Designing a minibinder against a putative NTP binding protein

The target is a putative NTP binding protein from Chromatiaceae that contains a STAS domain.

Target sequence: MAQLLELGDGRFRLEGELNLHTVANLARESRRLFPRRRDQATPEPALLELDLAGVTQARSAAVALMLDWLARANSRGSQLRIINWPESMVRIAKFSNLAELLEFPKSPGETGPAGA

Starting binder sequence: SDAFEEVVEAFEKYMDNPEFQEALKKVGSPEFLDDLSEERDDFTENPDGLEDFAEFVLEALKEYPNNLLVFAMLFKIFLAMAVD

Co-folded model of the target and the binder:
């Protein structure tokens, strides 16, 4: 079981196990992170935050979901900051040669990995 | 008719793309393959998960078709889980 919780002010939290089953369900909830612009009453926030402290198990499917959500944020001109990464996800990102995408929060004025 | 077959067809089309071929060379390592093997062993008791993951892959491919590094990772995960 996995849940995406809205904490307000562009902040979110994931809880539970992130596996092949639950990742698909969470992906269907992506509109809560990335609503259509015409459905928003206010301007889209430049920075979204996702807290992974509640994740109890995560493997490669979880890393793939995070990378997909990071790419979606970038395509919209937003930044998704992911915090409290489980060690298993950091390890998988390193072994897949995609770790720079996890250590690369985008902020105005930053020019690369030094800002991570 | 199911998501699995659609994913296979989509990846076959991506295999003709030289930029995707380059992405596949960048993604992975021997350690990553070991991690995928462990994940597959844990997964064998839940066969519906591959169909669910295939649905995720299809949605990712539809929404953001040019995210080739992510798709290369998805491809390697999908292959690892699909091969007996």
């Amino acid at each position: 079981m996995a849940q995406l919780l809205e904490l307000g002010d562009g902040r979110f939290r994931l809880e539970g196990e992130l596996n092949l089953h639950t990742v698909a369900n969470l992906a269907r909830e992506s509109r809560r992170l990335f609503p259509r612009r015409r459905d928003q009453a206010t301007p889209e926030p430049a920075l979204l935050e996702l807290d992974l402290a509640g994740v109890t198990q995560a493997r490669s499917a979880a890393v793939a979901l995070m990378l997909d959500w990071l790419a979606r944020a970038n395509s919209r001109g937003s930044q998704l900051r992911i915090i409290n990464w489980p060690e298993s996800m950091v390890r998988i990102a390193k072994f897949s040669n995609l770790a720079e995408l996890l250590e690369f929060p985008k902020s105005p004025g930053e020019t690369g990995p030094a800002g991570a | 008719s199911d998501a699995f077959e659609e994913v296979v067809e989509a990846f076959e089309k991506y295999m003709d793309n030289p930029e995707f071929q380059e992405a596949l060379k960048k993604v992975g390592s021997p350690e990553f393959l070991d991690d995928l093997s462990e994940e597959r062993d844990d997964f064998t008791e839940n066969p519906d998960g591959l169909e669910d993951f295939a649905e995720f892959v299809l949605e990712a491919l539809k929404e953001y078709p040019n995210n080739l590094l992510v798709f290369a990772m998805l491809f390697k995960i999908f292959l690892a889980m699909a091969v007996d």

All structures here are models, and every effect on binding is predicted by scoring their interfaces, not measured.

1. The binder substitution D52A leaves predicted binding essentially unchanged. The aspartate hydrogen-bonds to target H21 and rests against it, whereas alanine only grazes target L20, H21 and A24. That hydrogen bond appears dispensable, and the starting design is retained.

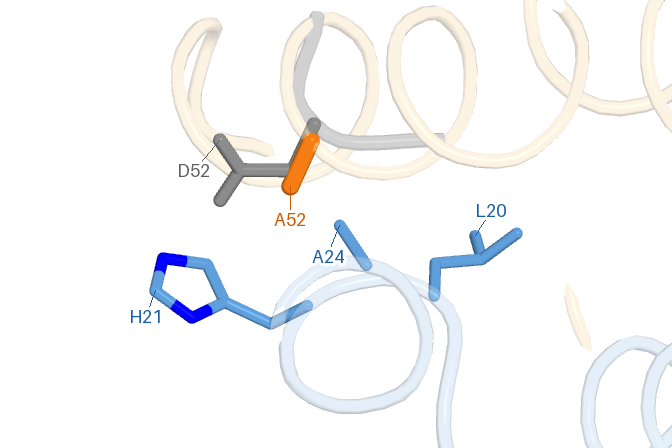
D52A near target L20, H21 and A24, with the old side chain gray, the new one orange and target residues blue. Here and below, any dashes link polar atoms that lie close in one sampled model; the description keeps to bonds found in a majority of the models.

2. With V27L/F56K, predicted binding is far weaker, and no reliable bound arrangement emerges. Before the change, binder V27 touches target L98, while binder F56 lies against target V23, A24, A27, A64, L65 and D68. A charged lysine probably suits this largely nonpolar patch poorly, although V27L may also contribute.

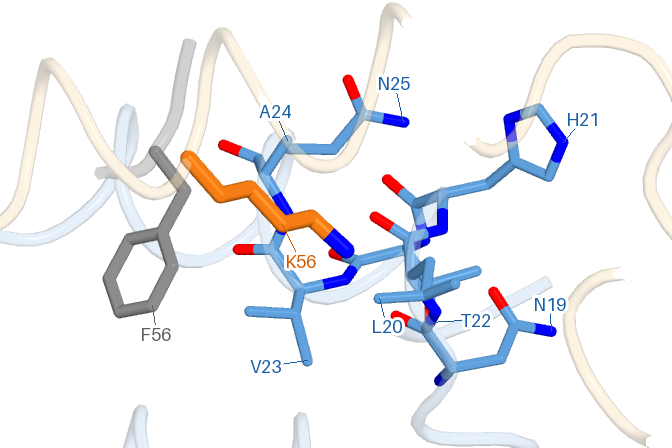
F56K overlaid on the earlier design's pose, near target V23 and A24.

3. E31M/F43I/D52E/F53R is predicted to impair binding severely. The mutant cannot be placed on the target with confidence. Of the original residues, E31 meets target F95, D52 meets target H21, and both phenylalanines cover target L20, with F53 also reaching target A61. Losing two rings around that leucine, one to a charged arginine, is a plausible cause.

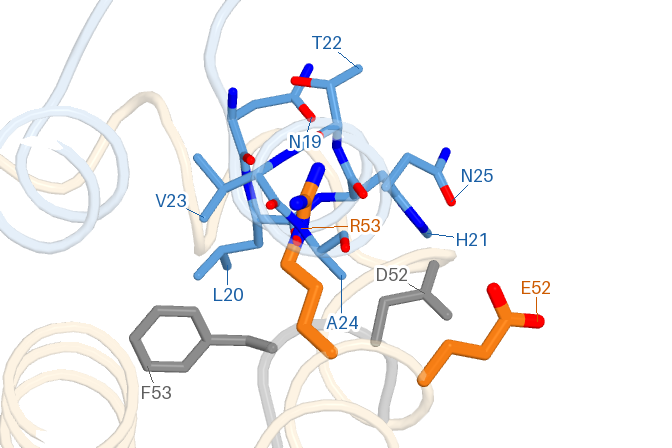
D52E/F53R superimposed on the earlier design's pose, near target L20 and H21.

4. E31I/L69F is far inferior by the score. Binder E31 originally leans on target F95, and binder L69 on target L98, but the mutant's placement is too uncertain to assign new contacts. Both replacements are hydrophobic, like their partners, so the old contacts do not explain the loss.

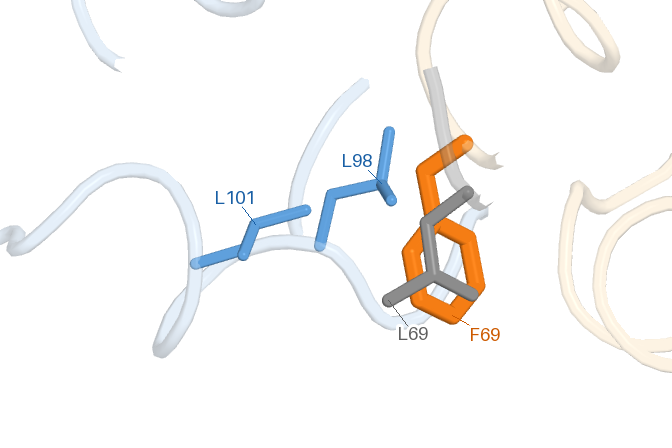
L69F beside target L98 and L101.

5. Predicted binding is stronger with D35E. The aspartate's salt bridge to target R91 gives way to packing of the glutamate against target I92, and binder F56 loses contact with target A24. The extra methylene seems to bring a nonpolar surface within reach while preserving the charge. This mutant becomes the best design so far.

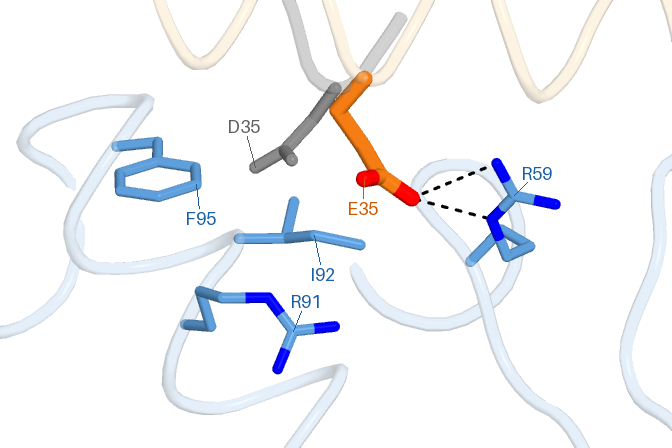
D35E among target R59, R91, I92 and F95.

6. E38I/D52K is predicted to impair binding. In the best design so far, binder E38 pairs with target R59 and binder D52 with target R28. Both salt bridges vanish: isoleucine only brushes its arginine, and lysine lies against target H21. Binder E39 also loses a hydrogen bond to the backbone of target A61. Making the binder more positive near these arginines may be unfavorable, but the substitutions cannot be judged separately.

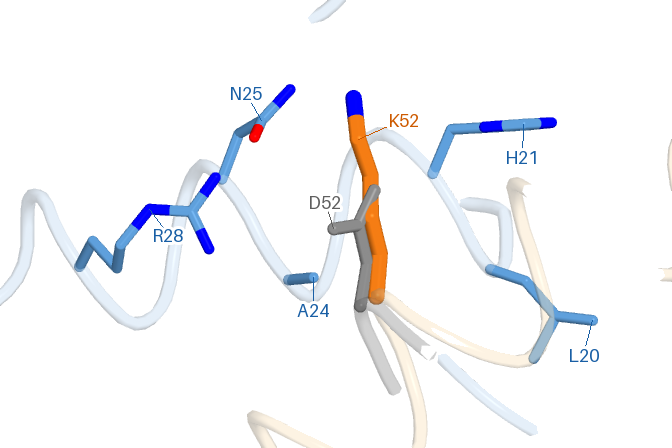
D52K near target H21, A24 and R28.

7. E39A alone makes predicted binding much weaker. The glutamate lies against target R59 and S60, hydrogen-bonding to the S60 side chain and the backbone of target S60 and A61. Alanine can offer none of these side-chain bonds, and the mutant has no dependable docking position. E39 probably anchors the binder at the start of this target helix.

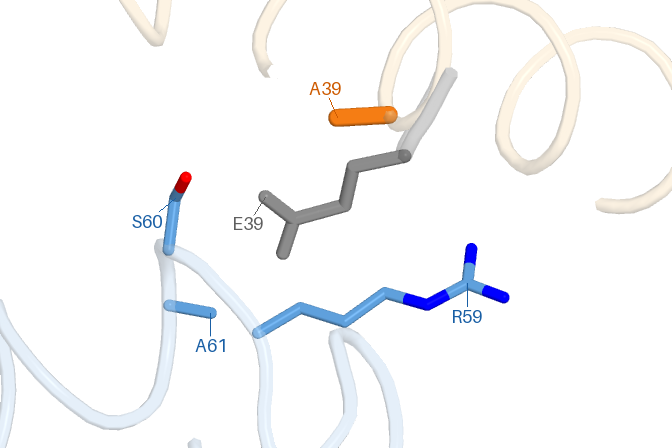
E39A beside target R59, S60 and A61.

8. For L36A/E39Q/F43L/D52Q, predicted binding is again far weaker. No convincing complex is obtained. Beforehand, binder L36 skims target S60, F43 covers target L20 and H21, and D52 pairs with target R28. Glutamine retains the length of binder E39 but not its charge, which may weaken the anchor, though the other substitutions could share responsibility.

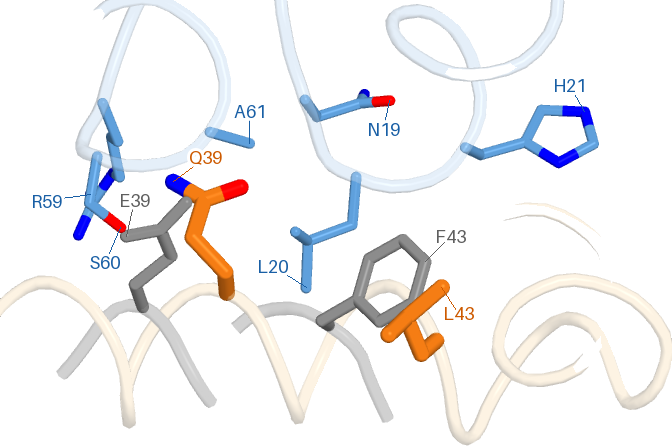
E39Q/F43L near target L20, H21, R59, S60 and A61.

9. F43Y/L74Y is predicted to improve binding. Binder Y43 keeps the ring's contacts with target L20 and H21, extends to target N19 and hydrogen-bonds to the H21 backbone. Where binder L74 hardly reached target A64, Y74 sits against it and hydrogen-bonds to the backbone of target A64 and D68. Binder L69 loses touch with target L98. Tyrosine combines a packing surface with a hydroxyl, which could help at either site, and both substitutions are carried forward.

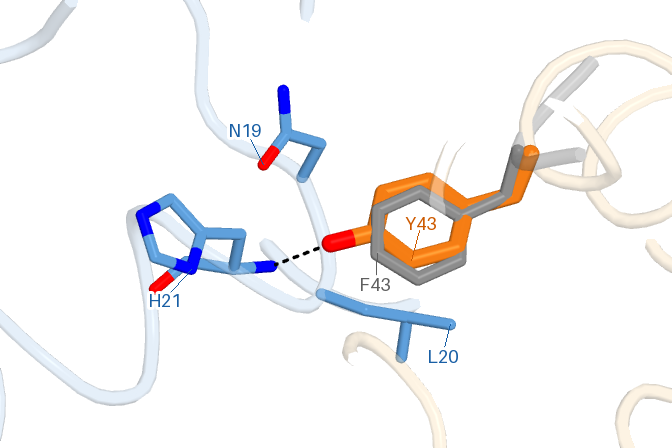
F43Y next to target N19, L20 and H21.

10. K26R/D52Q/A60R/I77D ranks as greatly inferior by the score. The modelled pose is unreliable. In the parent, the backbone of binder K26 bonds to target N97, D52 bonds to target H21, A60 lies at the edge of target D68 and R72, and I77 rests on target S60. Burying an aspartate at 77 could be costly, as could putting another arginine near target R72.

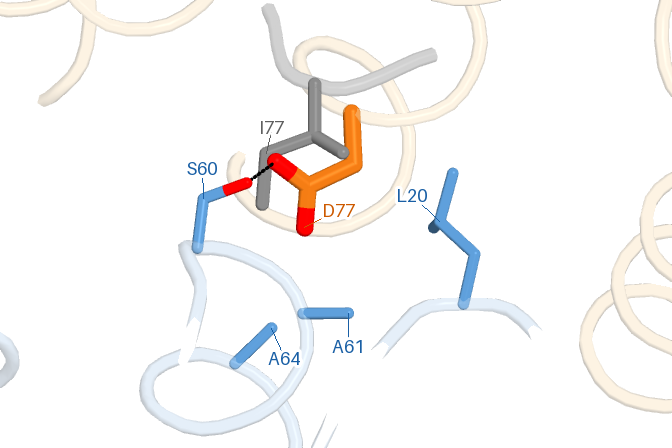
I77D near target L20, S60, A61 and A64.

11. E63Y has no appreciable effect on predicted binding. Tyrosine lies against target R72 just as glutamate does, so this contact apparently needs no negative charge. Binder Y43 loses its hydrogen bond to the target H21 backbone without evident cost. The substitution is not kept.

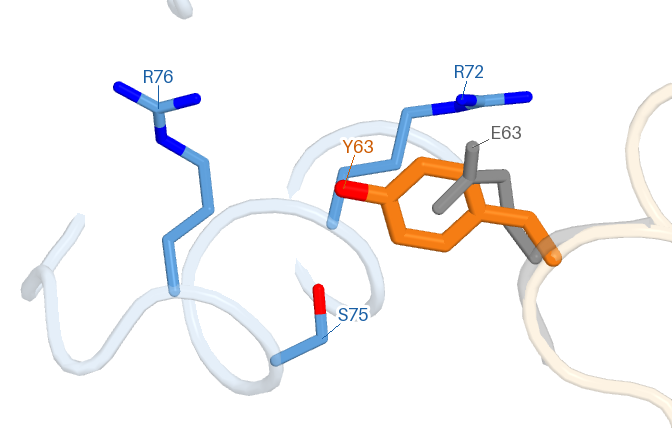
E63Y near target R72, S75 and R76.

12. K26Q/S29T/E59R/M73F is superior by the score. Binder F73 keeps methionine's contacts with target V63, L67, S96 and L98 and adds target S60, A64 and I92. Binder Q26 preserves the backbone bond to target N97, and T29 retains a bond to the target F95 backbone, although binder G28 loses its bonds to target S96 and N97. Binder R59 packs against target R28 despite their like charges. Fuller packing by F73 is an attractive explanation, but it is not tested alone. All four substitutions enter the best design so far.

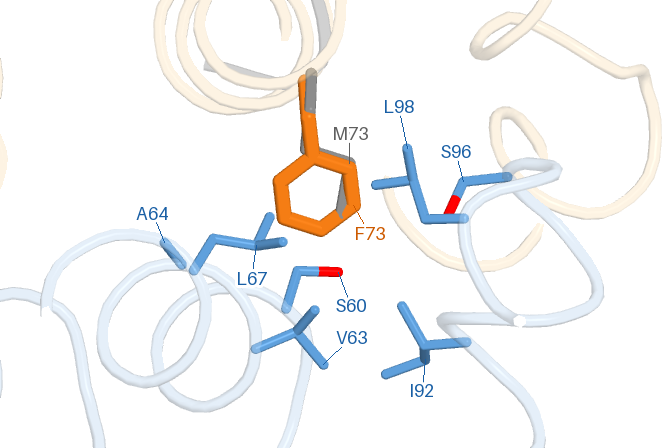
M73F among target S60, V63, A64, L67, I92, S96 and L98.

13. Predicted binding is much weaker for G49S/E63Y/V70P/I77S. Binder P70 and S77 largely give up their predecessors' packing on target L67 and S60, respectively, and binder D52 loses target H21. Position 49 still only grazes target L20, and Y63 still meets target R72. Since E63Y was neutral earlier, suspicion falls on the lost packing and on proline's tendency to disrupt helices.

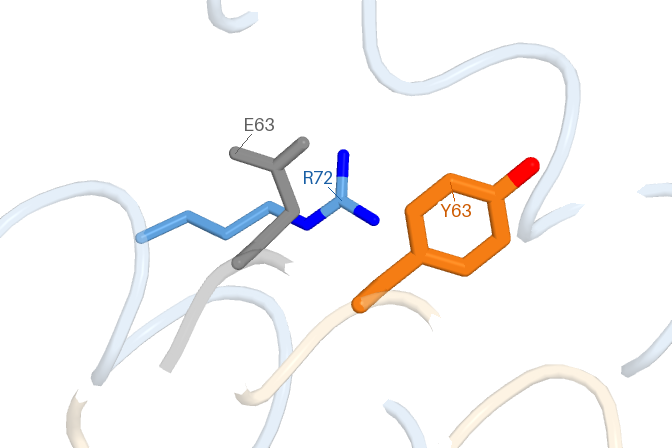
E63Y beside target R72.

14. E35A/E63H gives weaker predicted binding. In the best design so far, binder E35 both touches target I92 and forms a salt bridge with target R59, whereas alanine merely brushes target F95. Binder H63 has no stable contact to replace the one with target R72, and binder Y64 loses its hydrogen bond to target D68. The result fits a need for reach at 35, although either substitution may matter.

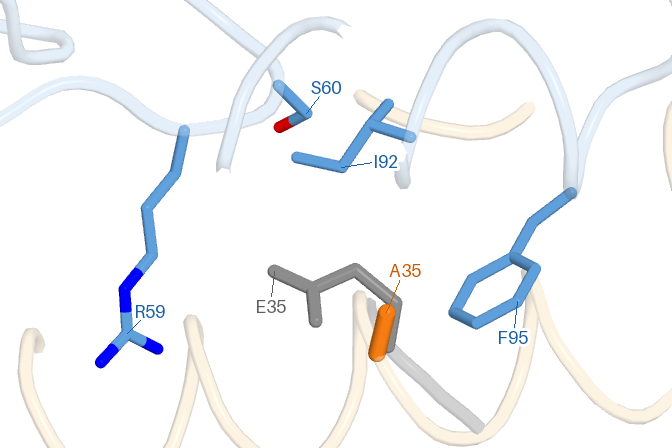
E35A near target R59, S60, I92 and F95.

15. E31W scores about level with the best design so far and is not adopted. Both side chains rest on target F95, and binder D52 gains a salt bridge to target R28. The larger aromatic surface finds no additional partner, perhaps explaining why it brings no predicted benefit.

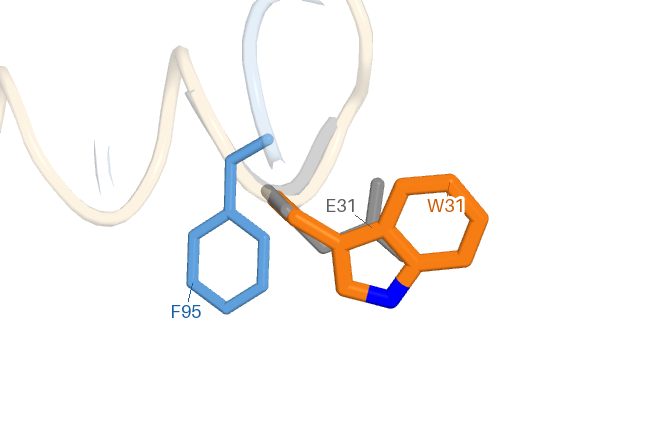
E31W beside target F95.

16. Q26A/Y43H/F56Y/Y64L leaves predicted binding about the same. Binder A26 retains the backbone bond to target N97, which needs no particular side chain, while binder H43 loses the contact with target L20. Binder Y56 stays on target V23 and A27, leaves target A64 and L65, and gains a hydrogen bond to target D68. Binder L64 still touches that aspartate but cannot hydrogen-bond to it as tyrosine did. Gains and losses may cancel, and none of these substitutions is kept.

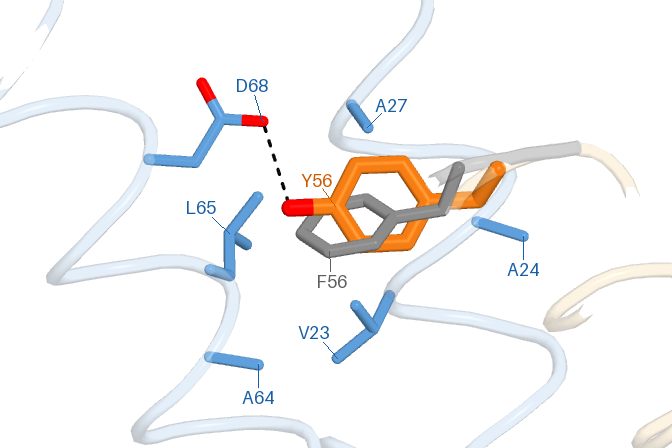
F56Y among target V23, A24, A27, A64, L65 and D68.

17. With E38R/N67D, predicted binding hardly shifts. Binder R38 gives up the salt bridge to target R59, and position 67 remains at the fringe of target A71. That bridge therefore seems expendable, suggesting that its loss alone does not explain mutant 6. The best design so far stands.

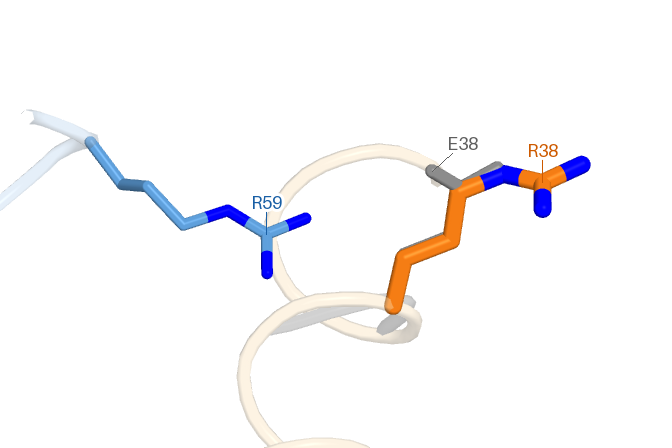
E38R beside target R59.

18. F78I/V83A is neutral by the score and is not carried forward. Neither binder position makes a lasting target contact before or after, which is consistent with the outcome. Elsewhere, binder E63 trades packing on target R72 for a salt bridge with it.

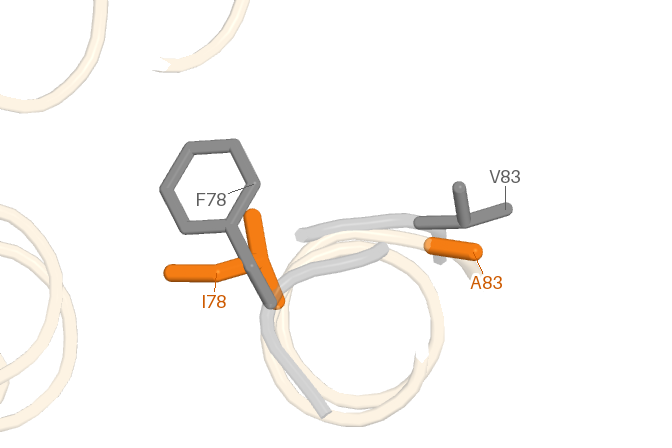
F78I/V83A, with no target residue close enough to be drawn.

The best design overall is mutant 12, which carries K26Q/S29T/D35E/F43Y/E59R/M73F/L74Y. Its predicted binding is far stronger than that of the starting design, and its interface is modelled with confidence.

Final binder sequence: SDAFEEVVEAFEKYMDNPEFQEALKQVGTPEFLDELSEERDDYTENPDGLEDFAEFVLRALKEYPNNLLVFAFYFKIFLAMAVD

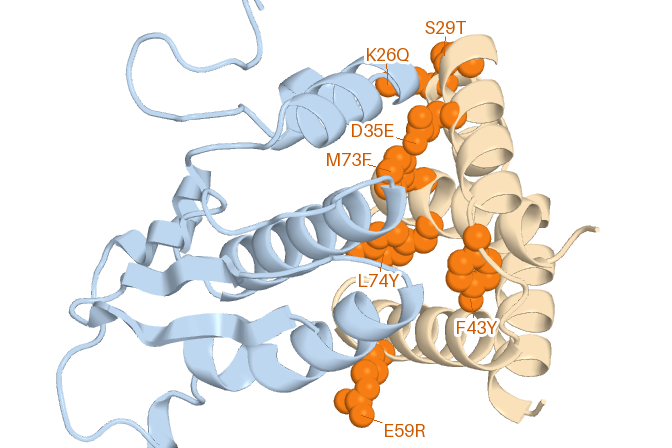
The final complex, with the target pale blue, the binder pale orange and side chains that differ from the start as orange spheres.

The predictions favor glutamate at binder position 39, bonding to target S60, and glutamate over aspartate at 35, where it reaches target I92. These preferences have the cleanest support because each comes from a single substitution.

Combined substitutions suggest an aromatic core: phenylalanine at binder 73 against target V63, L67, I92 and L98, tyrosine at 74 bonding to the target backbone, and rings at 43 and 53 near target L20 and at 56 over target V23 and A27. The favored design also keeps nonpolar V70 and I77. Binder positions 31, 38, 52 and 63 each tolerate some change, so a modelled salt bridge or hydrogen bond is not necessarily an important one.

The predictions argue against shortening E39 and, less directly, against removing its charge, placing charged residues at binder 53, 56 or 77, or putting proline at 70.